Mutating a minibinder against a Rhodobacterales DUF4440 domain-containing protein

Target sequence: MALSGIEKLNVWQKAFSTGDTSEVANMLDEDYVFESTEGNNETKSEVLGWVAEGGHSIGDFKIYHEDDNVICGRHSYKQEGEPEWQVMFFARFENNKCKFWKVHGGVKN

Starting binder, 66 residues: EIDEEVKEILRDIVKKFAKEFDIEGDEEFIEIFVDFFEEFIKAYGLEEFDEEELKDFIRKLFEKFR

Backbone model:
């Protein structure tokens, strides 16, 4: 069964909160690319690596658009010792695997 | 990669609808929306849409962001 956009964000949230990246790894395609606000690209293994280190969290989910191929929305992001961010995101899927995740974020307040 | 001519058309459309929807923003804000809409165009294979088709698509997306 394909996950909803909120369920996909919950998979990320669980990985951030626990450091257990197994469910996220199963959701990401082997050619997965994450593009940061600064325009830097990270591979699947790089992303799983820093998520597993802990100290990150996301919340306040809102989905603007979702279908079988795309989700687009926003969420909060918090890293220990840093101000909270508001993040807009776009993610592309193929065959129920995430191929690409792109964000634009900025500090709240 | 999206053709530069299409990017210019997209930028003009985004500026128009940001103003129409009363969305406050500077140039950086417009570029963020342009950047995201480029991803939608690539994801759905819409590079061959004419200007009116792109306007209709972008308007519908802006309504989702309200």
């Amino acid at each position: 069964m394909a996950l909803s956009g909120i369920e996909k964000l919950n998979v990320w949230q669980k990985a951030f909160s626990t450091g257990d990246t197994s469910e996220v790894a199963n959701m990401l395609d082997e050619d997965y690319v994450f593009e940061s606000t600064e325009g830097n690209n990270e591979t699947k293994s790089e992303v799983l690596g820093w998520v597993a280190e802990g100290g990150h969290s996301i919340g306040d989910f809102k989905i603007y658009h979702e279908d079988d191929n795309v989700i687009c929305g926003r969420h909060s992001y918090k890293q220990e010792g840093e101000p909270e961010w508001q993040v807009m995101f776009f993610a592309r899927f193929e065959n129920n695997k995430c191929k690409f995740w792109k964000v634009h974020g900025g500090v709240k307040n | 990669e999206i053709d530069e001519e299409v990017k210019e058309i997209l930028r003009d459309i985004v500026k128009k609808f940001a103003k129409e929807f009363d969305i406050e923003g500077d140039e950086e804000f417009i570029e963020i929306f342009v950047d995201f809409f480029e991803e939608f165009i690539k994801a759905y294979g819409l590079e061959e849409f004419d200007e009116e088709e792109l306007k209709d698509f972008i308007r519908k997306l802006f309504e989702k962001f309200r």

The site lies on the target's β-strands, where hydrophobic V70, C72, M88, F89, F90 and F100 sit alongside K62, Y64, H65, D67, K102 and H104. The binder meets it with its second helix (I32, D35, F36, E39, F40, Y44) and its third (K64, F65). Every structure and binding outcome here comes from prediction, not measurement. All mutations are in the binder.

1. The first candidate carries D35L, E39D, Y44A and F65I. D35 and E39 form salt bridges with target K102, Y44 hydrogen-bonds to target H65 and D67, and F65 rests on target Y64, C72 and M88. Predicted binding falls relative to the start. No reliable pose emerges, perhaps because several polar anchors are disturbed together.

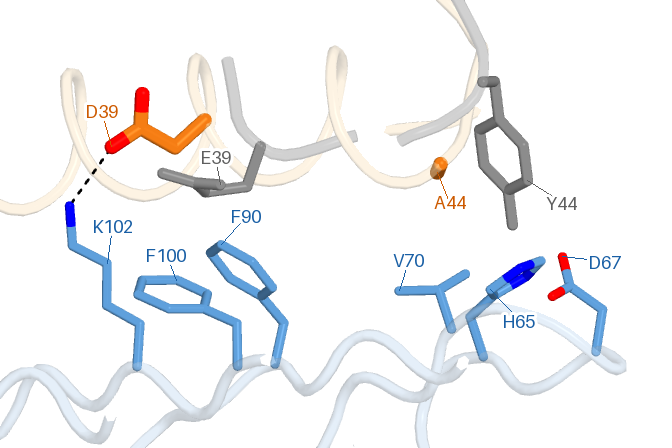
E39D and Y44A with target H65, D67, F90 and K102; old side chains are gray, new ones orange and target residues blue. The close-ups each come from a single predicted structure, whose polar contacts are dashed; the text counts only contacts that most of the models share.

2. F40L, E48G and F65M change the ring lying against target H65, V70, C72 and F90, a loop residue without steady contact, and the ring on target Y64. The predicted consequence is a large loss. The placement is uncertain, but leucine may cover that hydrophobic patch less fully.

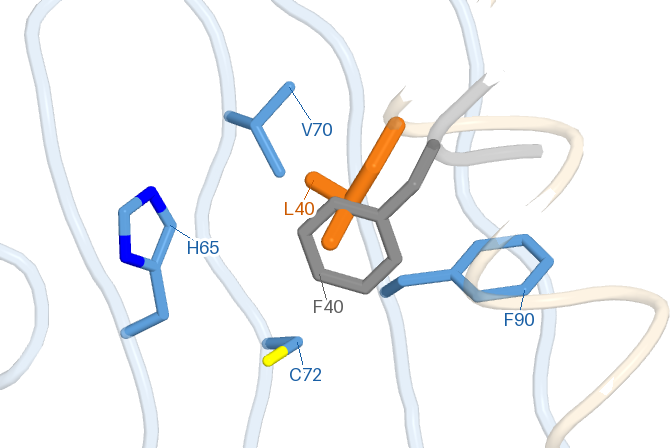
F40L with target H65, V70, C72 and F90.

3. I32S, F36L, F40H and F65L replace I32, on target H104, and three interface phenylalanines, including F36 on target M88, F89, F90 and H104. The modelled association weakens greatly. The binder finds no dependable position, plausibly because so much nonpolar surface is removed.

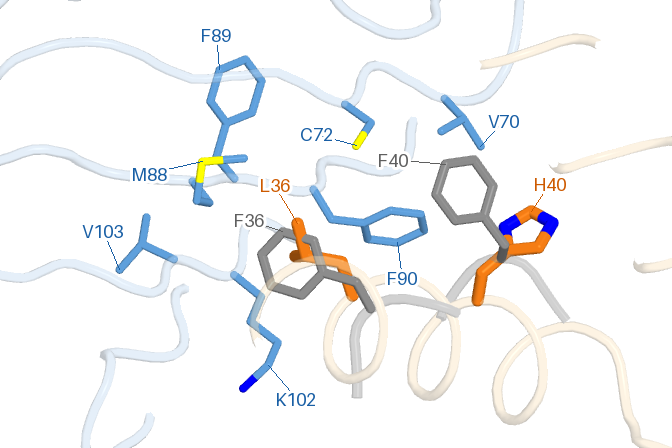
F36L and F40H with target V70, C72, M88 and F90.

4. F33W, E39P and F40I alter a residue grazing target M88, a partner of target K102, and the ring on target V70 and C72. In the prediction, this looks like a long step backward. The pose is unresolved; proline removes the charge and probably distorts the helix.

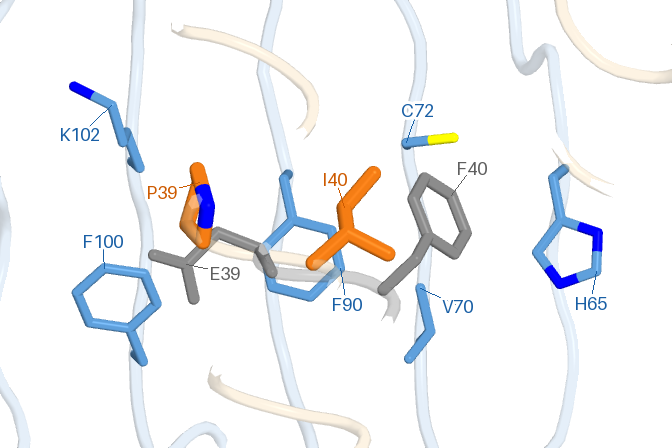
E39P and F40I with target V70, C72, F90 and K102.

5. Next come I32M, F40V and K42E. I32 touches target H104, F40 covers the patch around target C72, and K42 has no regular partner. The predicted effect is strongly affinity-reducing, with no trustworthy pose. The recurring loss of F40 makes it the likeliest culprit, though it never changes alone.

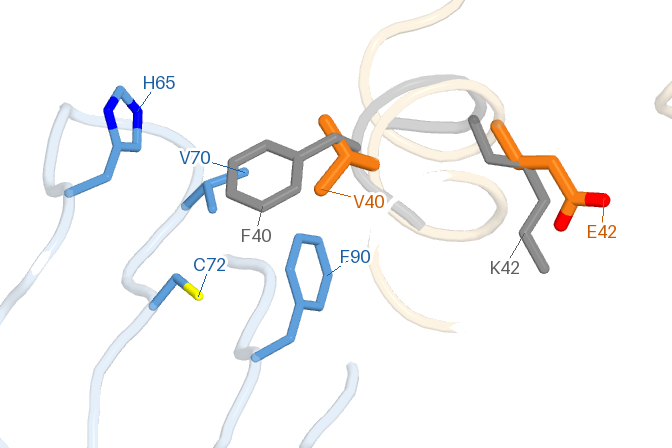
F40V and K42E, superposed on the earlier pose, with target H65, V70, C72 and F90.

6. D26N, F36I, L61I and F65M change two residues without steady contacts, D26 and L61, and two rings that share target M88. We expect much stronger binding, and this becomes the best design so far, with all four mutations carried forward. I36 holds target M88 and H104, I61 reaches target Y64 and H65, and M65 keeps target Y64. Binder F57 gains target H65, while binder K64 loses its hydrogen bond there and, with R66, makes backbone hydrogen bonds with target K62. Smaller side chains may let the third helix settle better, but no single mutation can be credited.

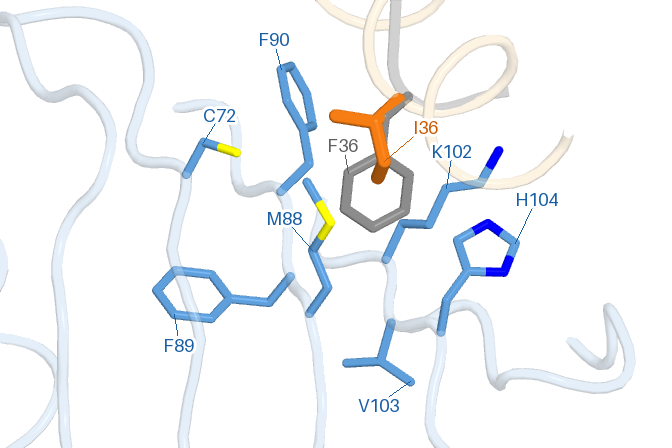
F36I with target M88, F89, F90 and H104.

7. E39K, F57Y and I61T affect a salt bridge to target K102 and the packing on target H65 and Y64. Predicted binding drops far below the best design so far. No convincing pose forms; lysine would probably repel target K102, and the other mutations add polarity to packing surfaces.

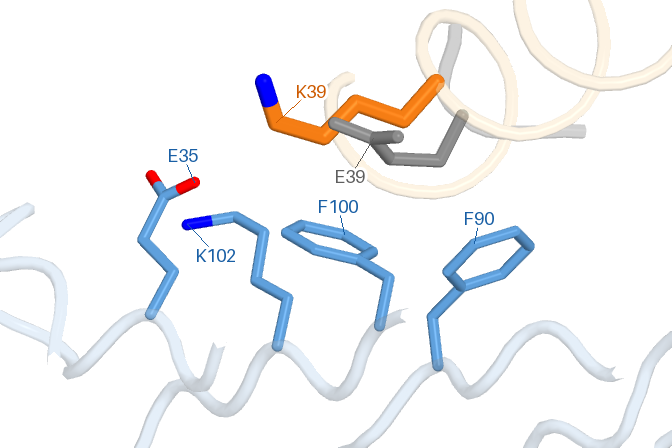
E39K with target E35, F90, F100 and K102.

8. F33K, E39R, F40W and R66K replace residues contacting target M88, K102, the C72 patch and K62, respectively. The computed result is a heavy loss, without a reliable pose. Arginine again reverses the charge facing target K102, and tryptophan may be too bulky.

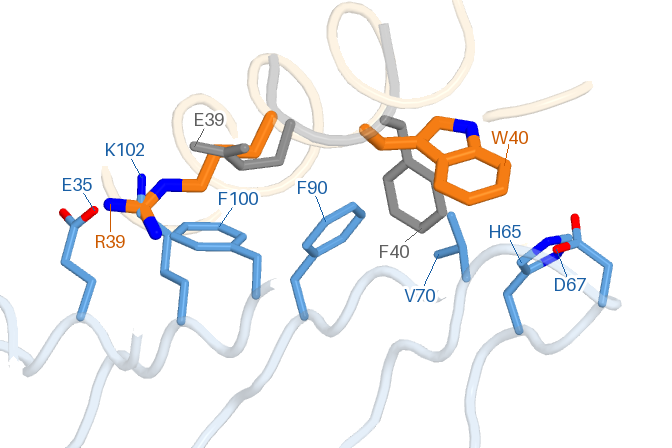
F40W and E39R, superposed on the earlier pose, with target H65, V70, F90 and K102.

9. This candidate has D35T, I36L, A43G and K64Y. D35 bonds to target K102 and H104, I36 touches target M88 and H104, A43 meets target R92, and K64 lies against target Y64. The predicted association is much weaker and its geometry uncertain. Threonine cannot make the salt bridge, and glycine may loosen the helix.

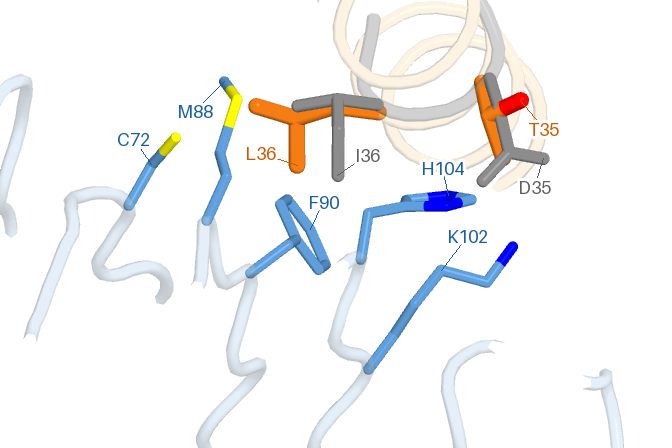
I36L and D35T, superposed on the earlier pose, with target M88, K102 and H104.

10. I36F, F57Y, K64M and R66H restore the original ring beside target M88 and alter residues contacting target H65, Y64 and K62. The model shows a major setback, with no settled pose. This fits a preference for isoleucine at 36, although F57Y also appeared in an earlier loss.

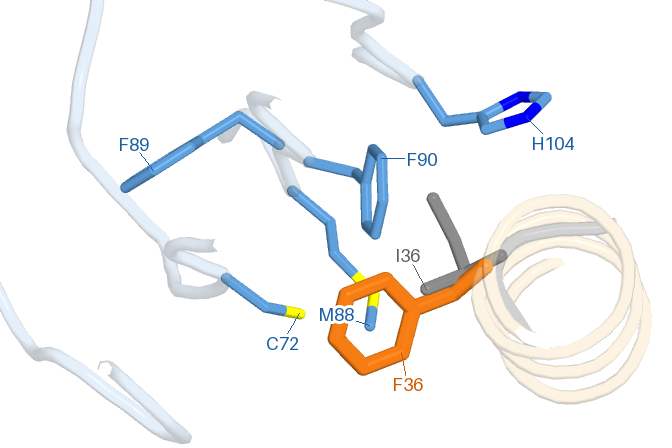
I36F, superposed on the earlier pose, with target M88, F89, F90 and H104.

11. E28Q, I32M and R66Q change a residue without steady contact, the one on target H104, and the terminal residue bonded to target K62. The set is predicted to enhance affinity and is kept as the best design so far. M32 spans target M88 and H104, and Q66 retains the backbone hydrogen bond. Binder I36 adds target F89 and K102, and D35 gains a backbone hydrogen bond with target K102, though some packing elsewhere is lost. Methionine's reach may help, but I32M also featured in candidate 5, so any benefit seems to depend on context.

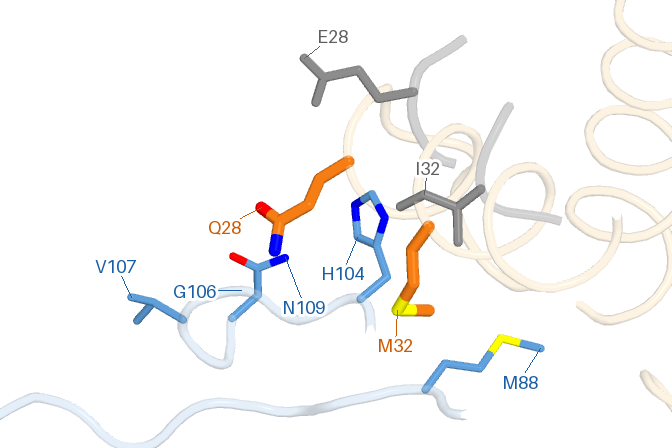
I32M and E28Q with target M88, H104, G106 and V107.

12. F33I, D35T, I61W and M65E replace F33 on target M88, D35 on target K102 and H104, and I61 and M65 on target Y64. We expect far weaker binding. I33 and W61 keep their partners, and T35 still hydrogen-bonds to target H104, but the salt bridge goes. E65 leaves target Y64, and binder I36 loses target K102, V103 and H104. Fresh contacts from binder Q28 and F29 apparently cannot compensate.

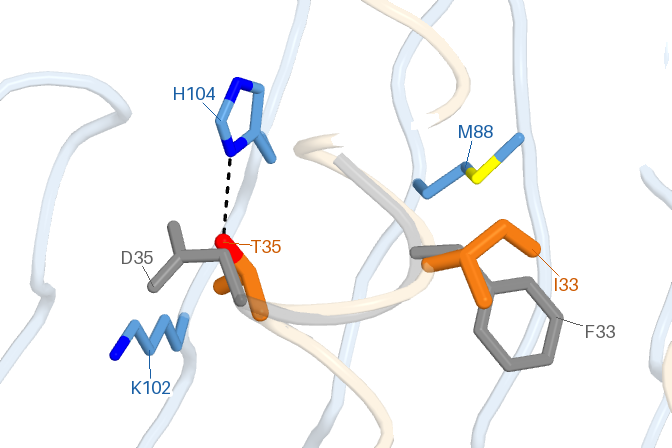
D35T and F33I with target M88, K102 and H104.

13. Q28E, M32I, I58L and M65F return three positions to their starting residues and alter I58. M32 touches target M88 and H104, M65 touches target Y64, and the other two lack steady contacts. Predicted binding falls steeply, leaving no dependable pose. The flexible methionines may fit better than their stiffer replacements.

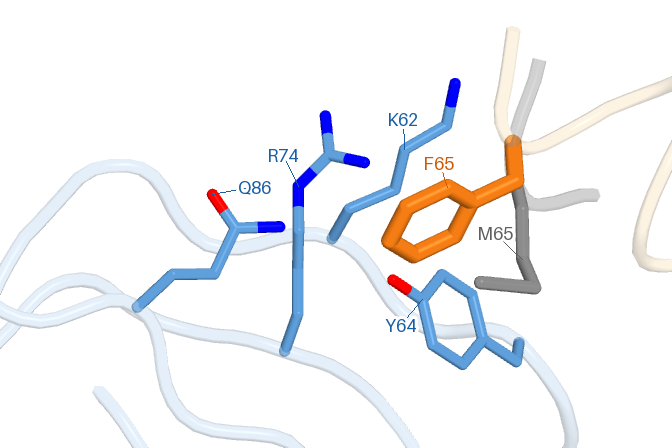
M65F, superposed on the earlier pose, with target K62, Y64, R74 and Q86.

14. D35G, I36M, I61M and K64I change the neighbors gripping target K102 and H104, and two residues on target Y64. The prediction is a large loss, with the placement unresolved. Glycine removes the carboxylate, and methionine may not reproduce isoleucine's compact fit at 36.

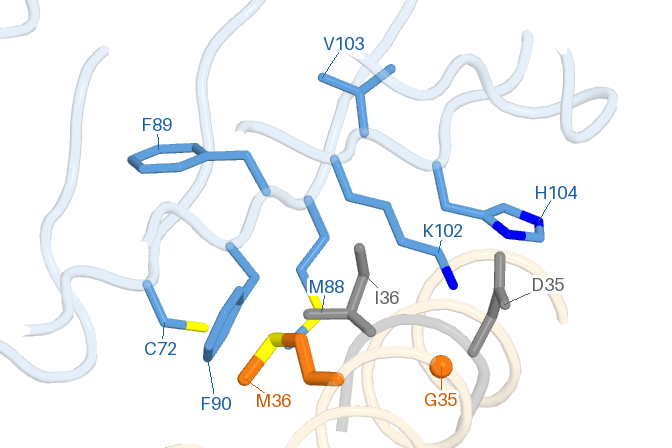
I36M and D35G, superposed on the earlier pose, with target M88, F89, K102 and H104.

15. N26E, E31K and F57M alter a loop residue without steady contact, one brushing target H104, and the ring on target H65. The modelled association weakens sharply. None of the new residues holds the target, and the binder shifts: its I9 and I13 meet target H65, while D35 loses target H104. F57 may help fix the orientation.

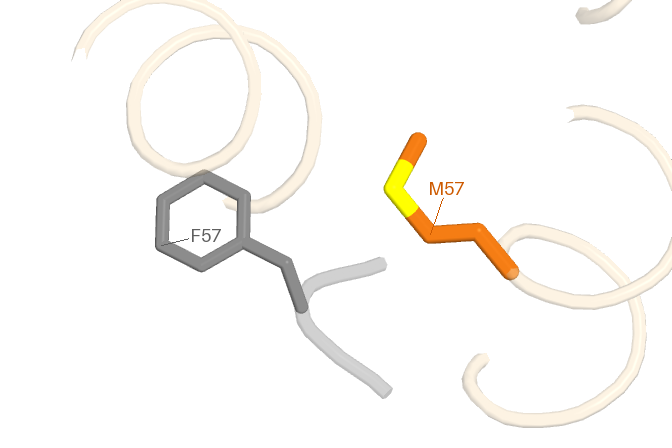
F57M, with the old binder superposed on the new pose and no target residue near enough to draw.

16. F40Y, I61L and K64H modify the ring on target H65, V70, C72 and F90 and two residues on target Y64. By prediction, this is a big step back. Y40 hydrogen-bonds to target H65 but loses target C72, L61 keeps target Y64, and H64 retains only the backbone bond with target K62. Binder D35 also loses its backbone bond with target K102. The new hydrogen bond apparently does not repay the altered fit.

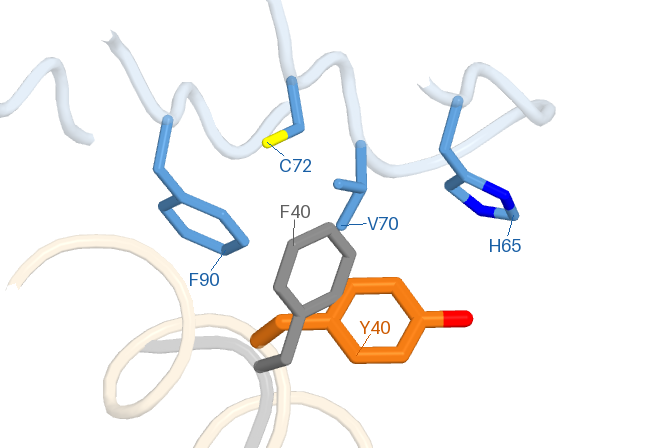
F40Y with target H65, V70, C72 and F90.

17. F33K, D35E, A43S and M65I replace residues touching target M88, then K102 and H104, then F90 and R92, and finally Y64. The computed effect is strongly affinity-reducing, and no reliable pose results. Lysine puts charge against a nonpolar contact, and glutamate may be too long for aspartate's bonding geometry.

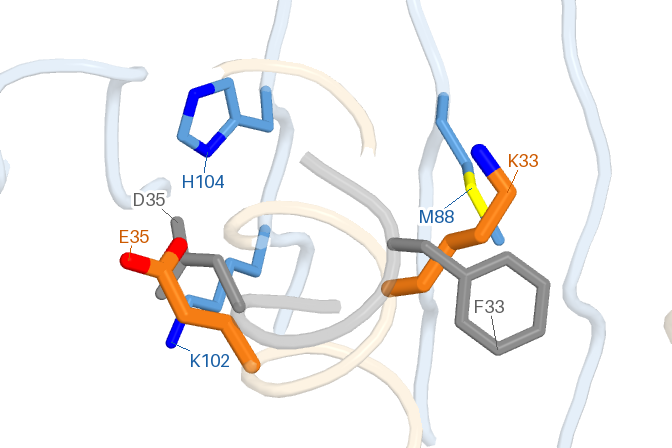
D35E and F33K with target M88, K102 and H104.

The best design overall is candidate 11, carrying D26N, E28Q, I32M, F36I, L61I, F65M and R66Q. It has a confidently modelled interface and is predicted to bind far better than the start.

Final sequence: EIDEEVKEILRDIVKKFAKEFDIEGNEQFIEMFVDIFEEFIKAYGLEEFDEEELKDFIRKIFEKMQ

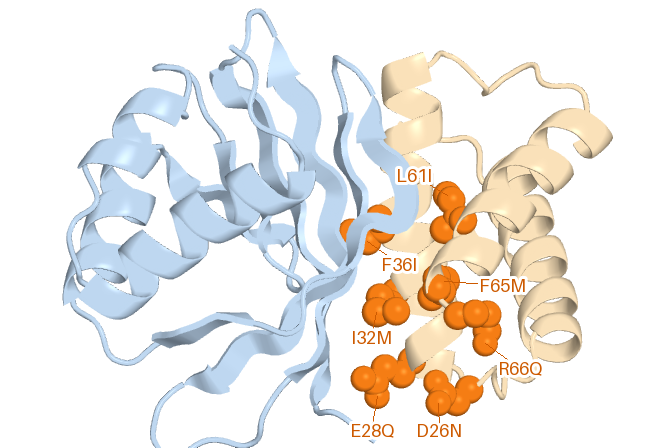
The final complex, with the target pale blue, the binder pale orange and side chains that differ from the start as orange spheres.

The predictions favor a hydrophobic second-helix face with acidic anchors. Phenylalanine at binder 40 covers target H65, V70, C72 and F90, and every candidate replacing it fares worse. Isoleucine at 36, with M32 and F33, suits the surface around target M88 and H104. Aspartate at 35 and glutamate at 39 pair with target K102, while Y44 hydrogen-bonds to target H65 and D67. On the third helix, the favored arrangement puts F57 on target H65 and the moderately sized I61 and M65 on target Y64, with K64 and Q66 making backbone hydrogen bonds with target K62.

The predictions disfavor positive charge at 39, a lost or lengthened acid at 35, charge at 33 or 65, and proline or glycine within the second helix. Because mutations always come in groups, each preference remains an inference from combinations.